The target is a chromosomal replication initiator DnaA C-terminal domain-containing protein from Chryseobacterium.

Target sequence: MSDKSSVLKKVKKIVSTEVGITGAELVSQCRKQEFVYARMIFTCICNKRFGITQKEIAEYLKLKQPMISLYLSNTVKDLQHNERFRRKYNACYDRLNKLEEFHDKIEARNRILSK

Starting antibody Fv, with its heavy and light chains each numbered sequentially: VH: QVQLVQSGAEVKKPGASVKVSCKASGYTLTRYNMVWVRQAPGQGLEWMGDLMPMFGIIFYSENFKGRVTMTRDTSTSTVYMELSSLRSEDTAVYYCARRPPALGPLTHWGQGTLVTVSS VL: DIQMTQSPSSLSASVGDRVTITCQASQDIDKYLSWYQQKPGKAPKLLIYYADRLEDGVPSRFSGSGSGQDYTLTISSLQPEDFATYYCLQSYSTTSTFGQGTKLEIK

Folding the sequences together gives this model.
Amino acid sequence: MSDKSSVLKKVKKIVSTEVGITGAELVSQCRKQEFVYARMIFTCICNKRFGITQKEIAEYLKLKQPMISLYLSNTVKDLQHNERFRRKYNACYDRLNKLEEFHDKIEARNRILSK
Amino acid sequence: QVQLVQSGAEVKKPGASVKVSCKASGYTLTRYNMVWVRQAPGQGLEWMGDLMPMFGIIFYSENFKGRVTMTRDTSTSTVYMELSSLRSEDTAVYYCARRPPALGPLTHWGQGTLVTVSS
Amino acid sequence: DIQMTQSPSSLSASVGDRVTITCQASQDIDKYLSWYQQKPGKAPKLLIYYADRLEDGVPSRFSGSGSGQDYTLTISSLQPEDFATYYCLQSYSTTSTFGQGTKLEIK
């Protein structure tokens, strides 16, 4: 529970920053293109990278679960055909990868130092 | 820790197909792109395509005119490149390489797979 | 596709020389350019990414510069192990493009 809540907050911050909107705008009901793109990227990362269920994402975003399924399918289409969306999506994933690589280096150093 | 291990050398006749594998370890395959690059003897590096493994989305080089197919198997952390209708000029070393999603460099490379096409 | 024109195609130099290799893109690639070193029989090795950032473990005699369409790799004092072929790669678009390479040979 708190682990999933922590992930949702982290992903919201990363995605909102990379898209150039606020966290409040990301979780809002506003249908501006950049907000919808942010929700789609957020949904994809939470579901596909962190295993958070579509139901849990729907509850967090205050959306119906069919909308979450639509976000996932539209993400695949936009990754293929929409350069602007693809760049933002890729920037979010790269930031997550860099954070994980940094964390892994810290953990490896701590094991060496604690011997 | 990140390793890309490719399948062994192959000898093929013109008109045949070849399928080269690249097994990734030390990271989650779906978090990075996988790129295929080839190099004919004495020649430069040639980009063949970029695979986004999460969804199997691929951006192919036009230079291969639909002769290349890239696939992945996330359960075995392996990607594949298949080149069909082989010609003698397809004789080359084929490399897989990992790329960060955000327009990044090719940071980790496989050892290369020599494909020889001769009559 | 974005065309990458690398210069020179080959170069002879002596140990200790300063060497400069350039890449020109057919359009602005916003520093999404990386440099690779390749020795015979081996996979390429990343040297520089994002035009001017040194990859970990690469000697500081290697440096990169440039923006827009024009990019440069510099080796400040050539060492014996630096005789190799060098490539640039643009990663600005989904259809990445290598330069044709620069073979650096011992004079």

All structures here, and all judgments of whether a mutation strengthens, weakens or preserves binding, are computed rather than measured.

## Step 1: heavy P101K

Given heavy P101K, the model expects diminished binding. The proline, in CDR-H3, rests against target N90, Y93 and D94 and makes a backbone hydrogen bond to N90, whereas lysine only grazes D94. New contacts elsewhere do not compensate. A long, charged side chain seems poorly suited to this patch, and the starting design remains the current lead.

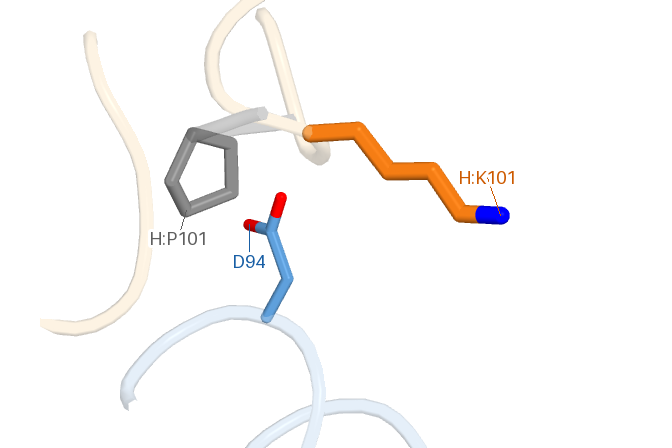
Heavy P101K near target D94, with the old binder overlaid on the new pose, the old side chain gray, the new one orange and the target blue. In every panel, a dashed line is a polar contact in that particular model; a bond that most other predictions lack is treated as absent in the text.

## Step 2: heavy R31Y and Y32I, light D56S

With heavy R31Y, heavy Y32I and light D56S, predicted binding drops sharply. In CDR-H1, heavy R31 forms a salt bridge with target E100 and heavy Y32 touches target N97 and E101, while light D56, in CDR-L2, has no steady partner. The variant cannot be placed reliably on the target, so contacts cannot explain the loss or single out a mutation. All three are discarded.

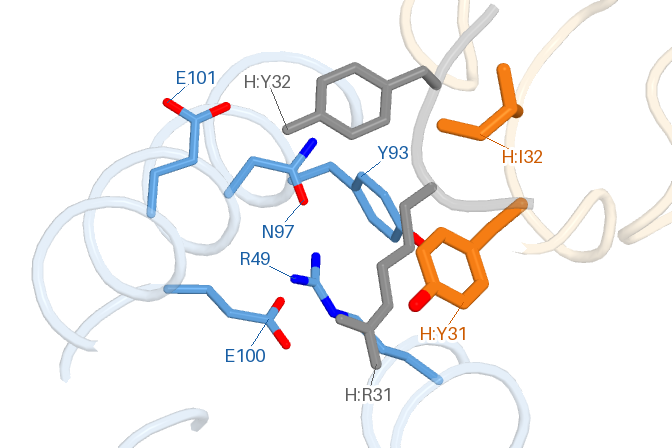
Heavy R31Y and Y32I with target R49, Y93, N97, E100 and E101.

## Step 3: heavy R31E

The heavy R31E variant is predicted to be a far worse binder than the current lead. Position 31 lies between opposite target charges: arginine pairs with E100 while sitting close to R49, and glutamate pairs with R49 while sitting close to E100. The exchange looks even, so the contacts alone do not explain the large loss, though an acid may be unwelcome beside this acidic stretch of helix. Arginine stays.

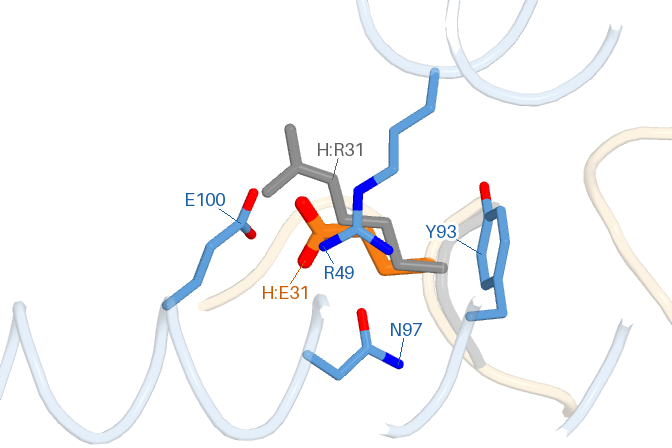
Heavy R31E with target R49, Y93, N97 and E100.

## Step 4: heavy P100Y

With heavy P100Y, binding is expected to improve. This CDR-H3 proline scarcely reaches target D94, but tyrosine lies against D94 and N97 and hydrogen bonds to the D94 backbone. Heavy A102 gains a backbone hydrogen bond to target D94, while heavy P101 loses contacts with target N90 and Y93. The larger ring probably fills space that proline leaves empty. This variant becomes the current lead.

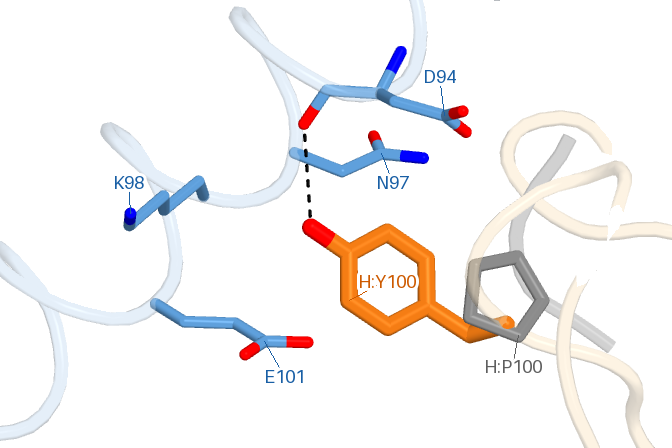
Heavy P100Y with target D94, N97, K98 and E101.

## Step 5: heavy Y32Q

Given heavy Y32Q, computed binding falls steeply. Tyrosine sits against target N97, which glutamine only brushes. Heavy Y100 also loses its hold on target D94, and heavy F55 its contact with target K48. The ring at position 32 may therefore help seat other residues as well as supplying its own contact. The mutation is dropped.

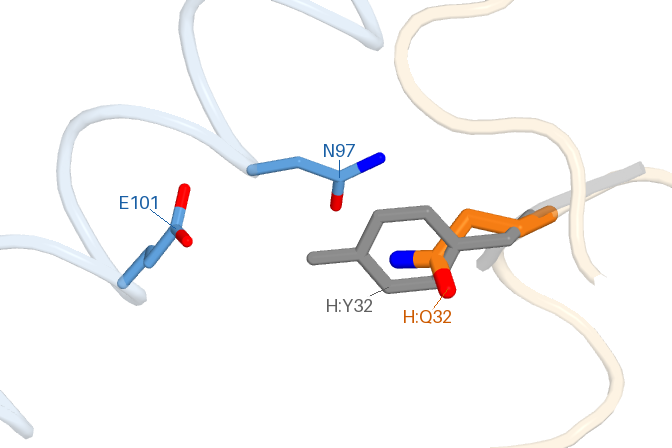
Heavy Y32Q with target N97 and E101.

## Step 6: heavy P105E

The heavy P105E variant is modelled as a better binder than the current lead. Proline at this CDR-H3 position has no steady contact, whereas glutamate forms a salt bridge with target K98. Heavy Y100 shifts too, giving up target N97 and the hydrogen bond to D94 for packing against K98 and E101 and a hydrogen bond to E101. The new charge pair plausibly drives the gain, and the mutation is carried forward.

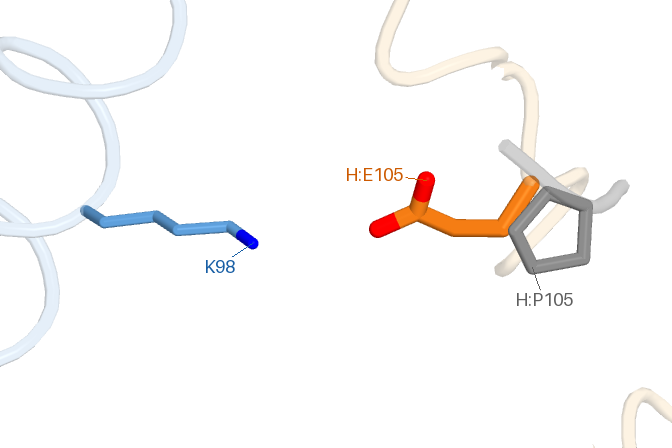
Heavy P105E with target K98.

## Step 7: heavy A102S

For heavy A102S, the model expects essentially unaltered binding. Serine, like alanine, nestles against target N90 and D94 and makes a backbone hydrogen bond to D94. Its hydroxyl appears to add little, and the current lead keeps alanine.

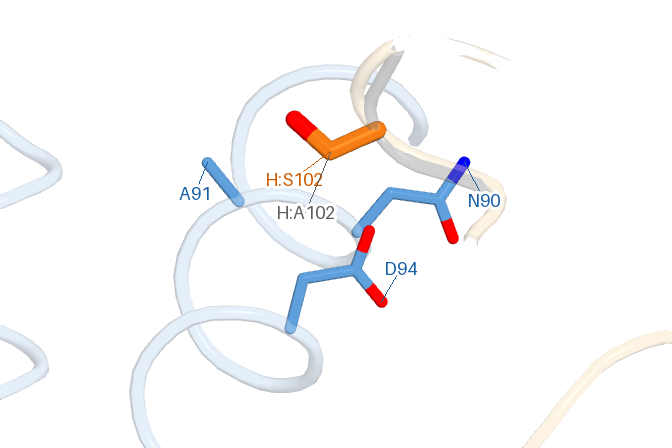
Heavy A102S with target N90, A91 and D94.

## Step 8: heavy P101L

With heavy P101L, predicted binding stays about level. Proline now touches target N90 and D94; leucine lies against N90 and Y93 and makes backbone hydrogen bonds to N90 and D94, while heavy A102 loses its contact with target N90. Together with the lysine result, this suggests that an uncharged side chain able to pack matters more than the proline ring itself. The current lead is unchanged.

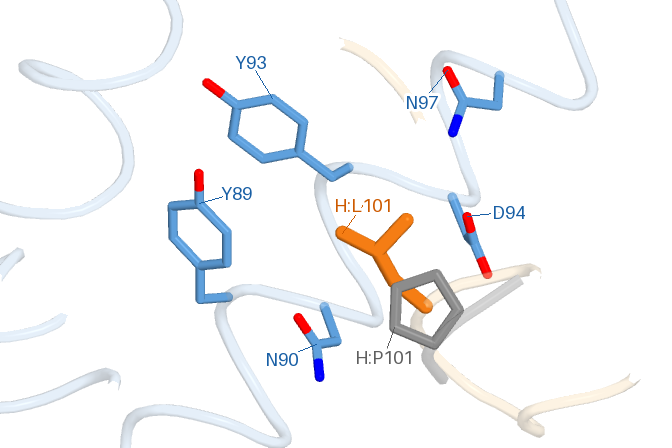
Heavy P101L with target Y89, N90, Y93, D94 and N97.

## Step 9: heavy R98S

The heavy R98S variant is predicted to bind far more weakly than the current lead. The arginine, at the base of CDR-H3, only skims target E101 here, and serine has no steady contact. That small difference hardly explains the result, but the salt bridge between heavy E105 and target K98 also disappears. Arginine may support the loop's shape while complementing the nearby acid, and it is retained.

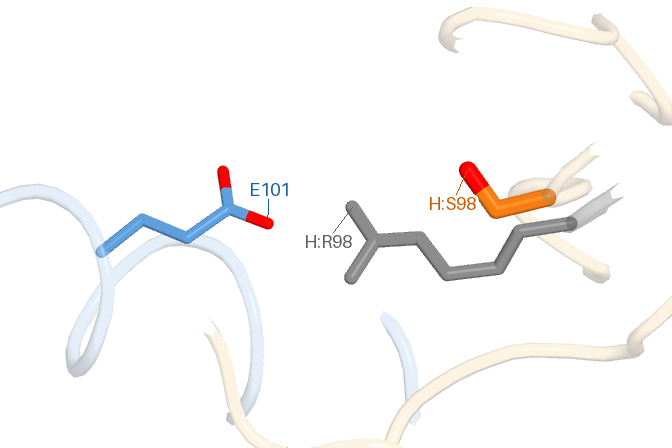
Heavy R98S with target E101.

## Step 10: light T94D

Given light T94D, the model expects much the same binding. In CDR-L3, threonine leans on target R86. Aspartate turns that contact into a salt bridge but also comes close to target E83, so attraction and repulsion may roughly cancel. The mutation is not kept.

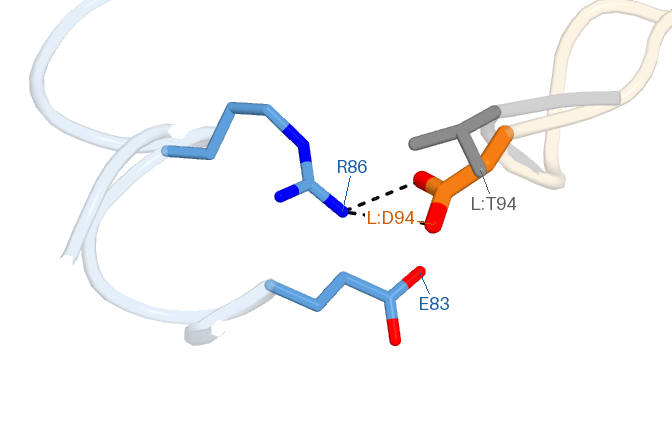
Light T94D with target E83 and R86.

## Step 11: heavy I57Y

With heavy I57Y, modelled binding drops greatly. This CDR-H2 isoleucine fits against target V76, L79 and Q80, and tyrosine keeps the last two but loses V76. A branched aliphatic side chain probably matches this largely hydrophobic surface better than a long ring with a polar tip. Isoleucine remains.

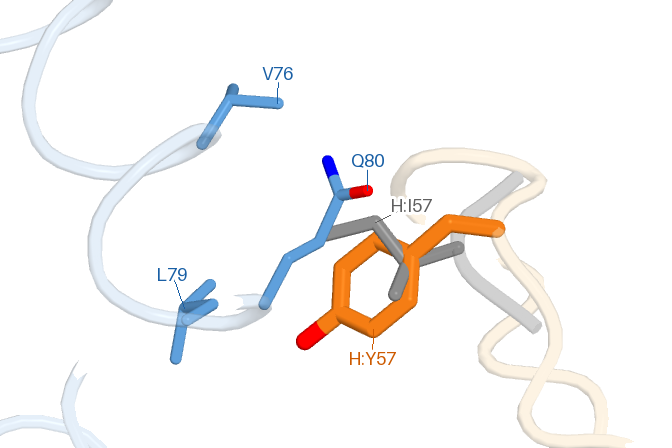
Heavy I57Y with target V76, L79 and Q80.

## Step 12: heavy F59L and Y100Q, light D56S

The variant with heavy F59L, heavy Y100Q and light D56S is predicted to be a much worse binder than the current lead. Leucine at heavy 59 preserves phenylalanine's contact with target Q80. Glutamine at heavy 100, however, loses tyrosine's contacts with target D94, K98 and E101, and serine at light 56 loses the salt bridge that aspartate now makes with target K105. Heavy E105 also parts from target K98. Removing the tyrosine is a plausible cause, but its share cannot be separated from the others. None is kept.

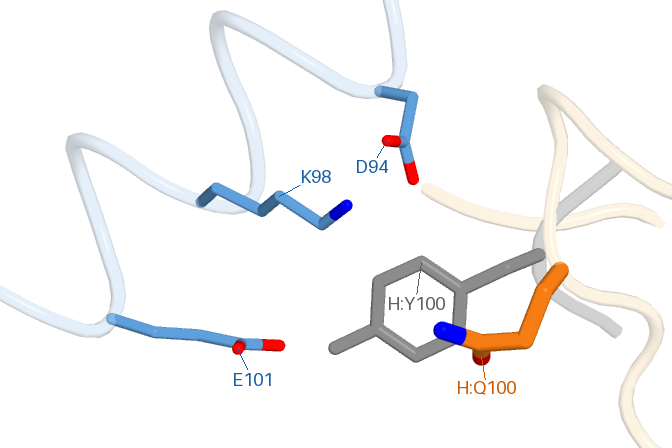
Heavy Y100Q with target D94, K98 and E101.

## Step 13: heavy R31Y, I58V and R99A

Given heavy R31Y, I58V and R99A, the model expects improved binding. Tyrosine at heavy 31 keeps the packing against target R49 and the backbone hydrogen bond to N97, shedding both the repulsion from R49 and the salt bridge with E100. Heavy positions 58 and 99 have no steady target contact before or after. Heavy P101 regains its backbone hydrogen bond to target N90, although heavy E105 now lies near the like charge of target D94.

Relief of repulsion at position 31 or a change in loop shape could contribute, and no single mutation can be credited. R31Y is evidently tolerated in this setting, so the loss in step 2 may reflect its companions or the earlier background. All three mutations enter the current lead.

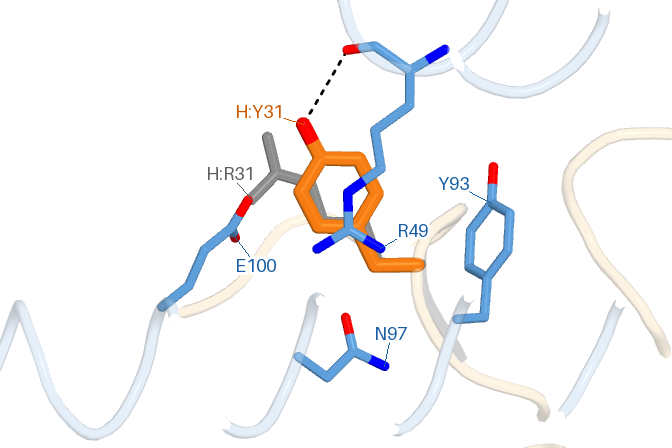
Heavy R31Y with target R49, Y93, N97 and E100.

## Step 14: heavy A102H

With heavy A102H, computed binding holds roughly steady. Histidine preserves alanine's contacts with target N90 and D94, reaches R87 and A91, and hydrogen bonds to the R87 backbone. The added contacts bring no clear benefit, perhaps because burying a polar ring has its own cost. Alanine stays.

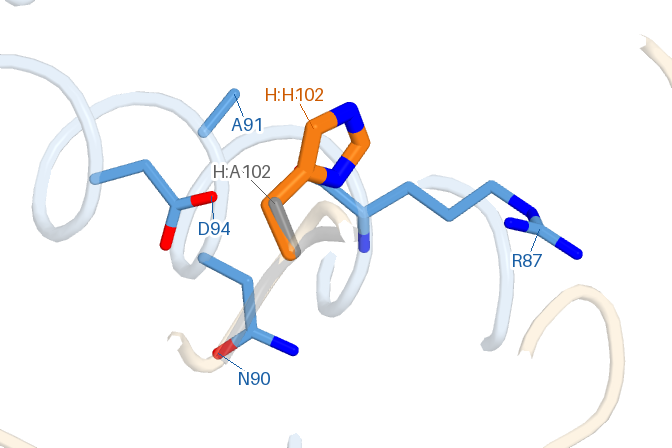
Heavy A102H with target R87, N90, A91 and D94.

## The final design and its lessons

The best design is that of step 13, which carries heavy R31Y, I58V, R99A, P100Y and P105E. It is predicted to bind far better than the start, with a confidently modelled interface.

Final sequence: VH: QVQLVQSGAEVKKPGASVKVSCKASGYTLTYYNMVWVRQAPGQGLEWMGDLMPMFGIVFYSENFKGRVTMTRDTSTSTVYMELSSLRSEDTAVYYCARAYPALGELTHWGQGTLVTVSS VL: DIQMTQSPSSLSASVGDRVTITCQASQDIDKYLSWYQQKPGKAPKLLIYYADRLEDGVPSRFSGSGSGQDYTLTISSLQPEDFATYYCLQSYSTTSTFGQGTKLEIK

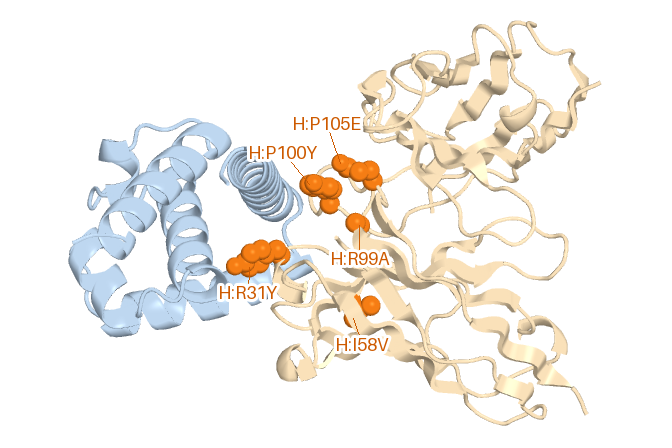
The whole final complex, with the target pale blue, the binder pale orange and side chains that differ from the start as orange spheres.

The predictions favor a binder that follows the target helix from N90 to E101 with rings and matched charges. Tyrosine at heavy 100 spans target D94, K98 and E101, and tyrosine at heavy 32 meets target N97 and E101. Glutamate at heavy 105 pairs with target K98, and arginine at heavy 98 with target E101. Light D56 adds a salt bridge to target K105, though it is never tested alone.

On the patch formed by target C44, K48, V76 and L79, the models place hydrophobic heavy M52, M54, F55 and I57. Only position 57 is probed, and it favors isoleucine over tyrosine. Elsewhere there is latitude: heavy 101 accepts proline or leucine, heavy 102 alanine, serine or histidine, and light 94 threonine or aspartate.

The predictions argue against glutamate at heavy 31, lysine at heavy 101, glutamine at heavy 32 and serine at heavy 98. They also favor checking the neighbors of any new salt bridge, since neither acid introduced between a target arginine and a target glutamate improves computed binding.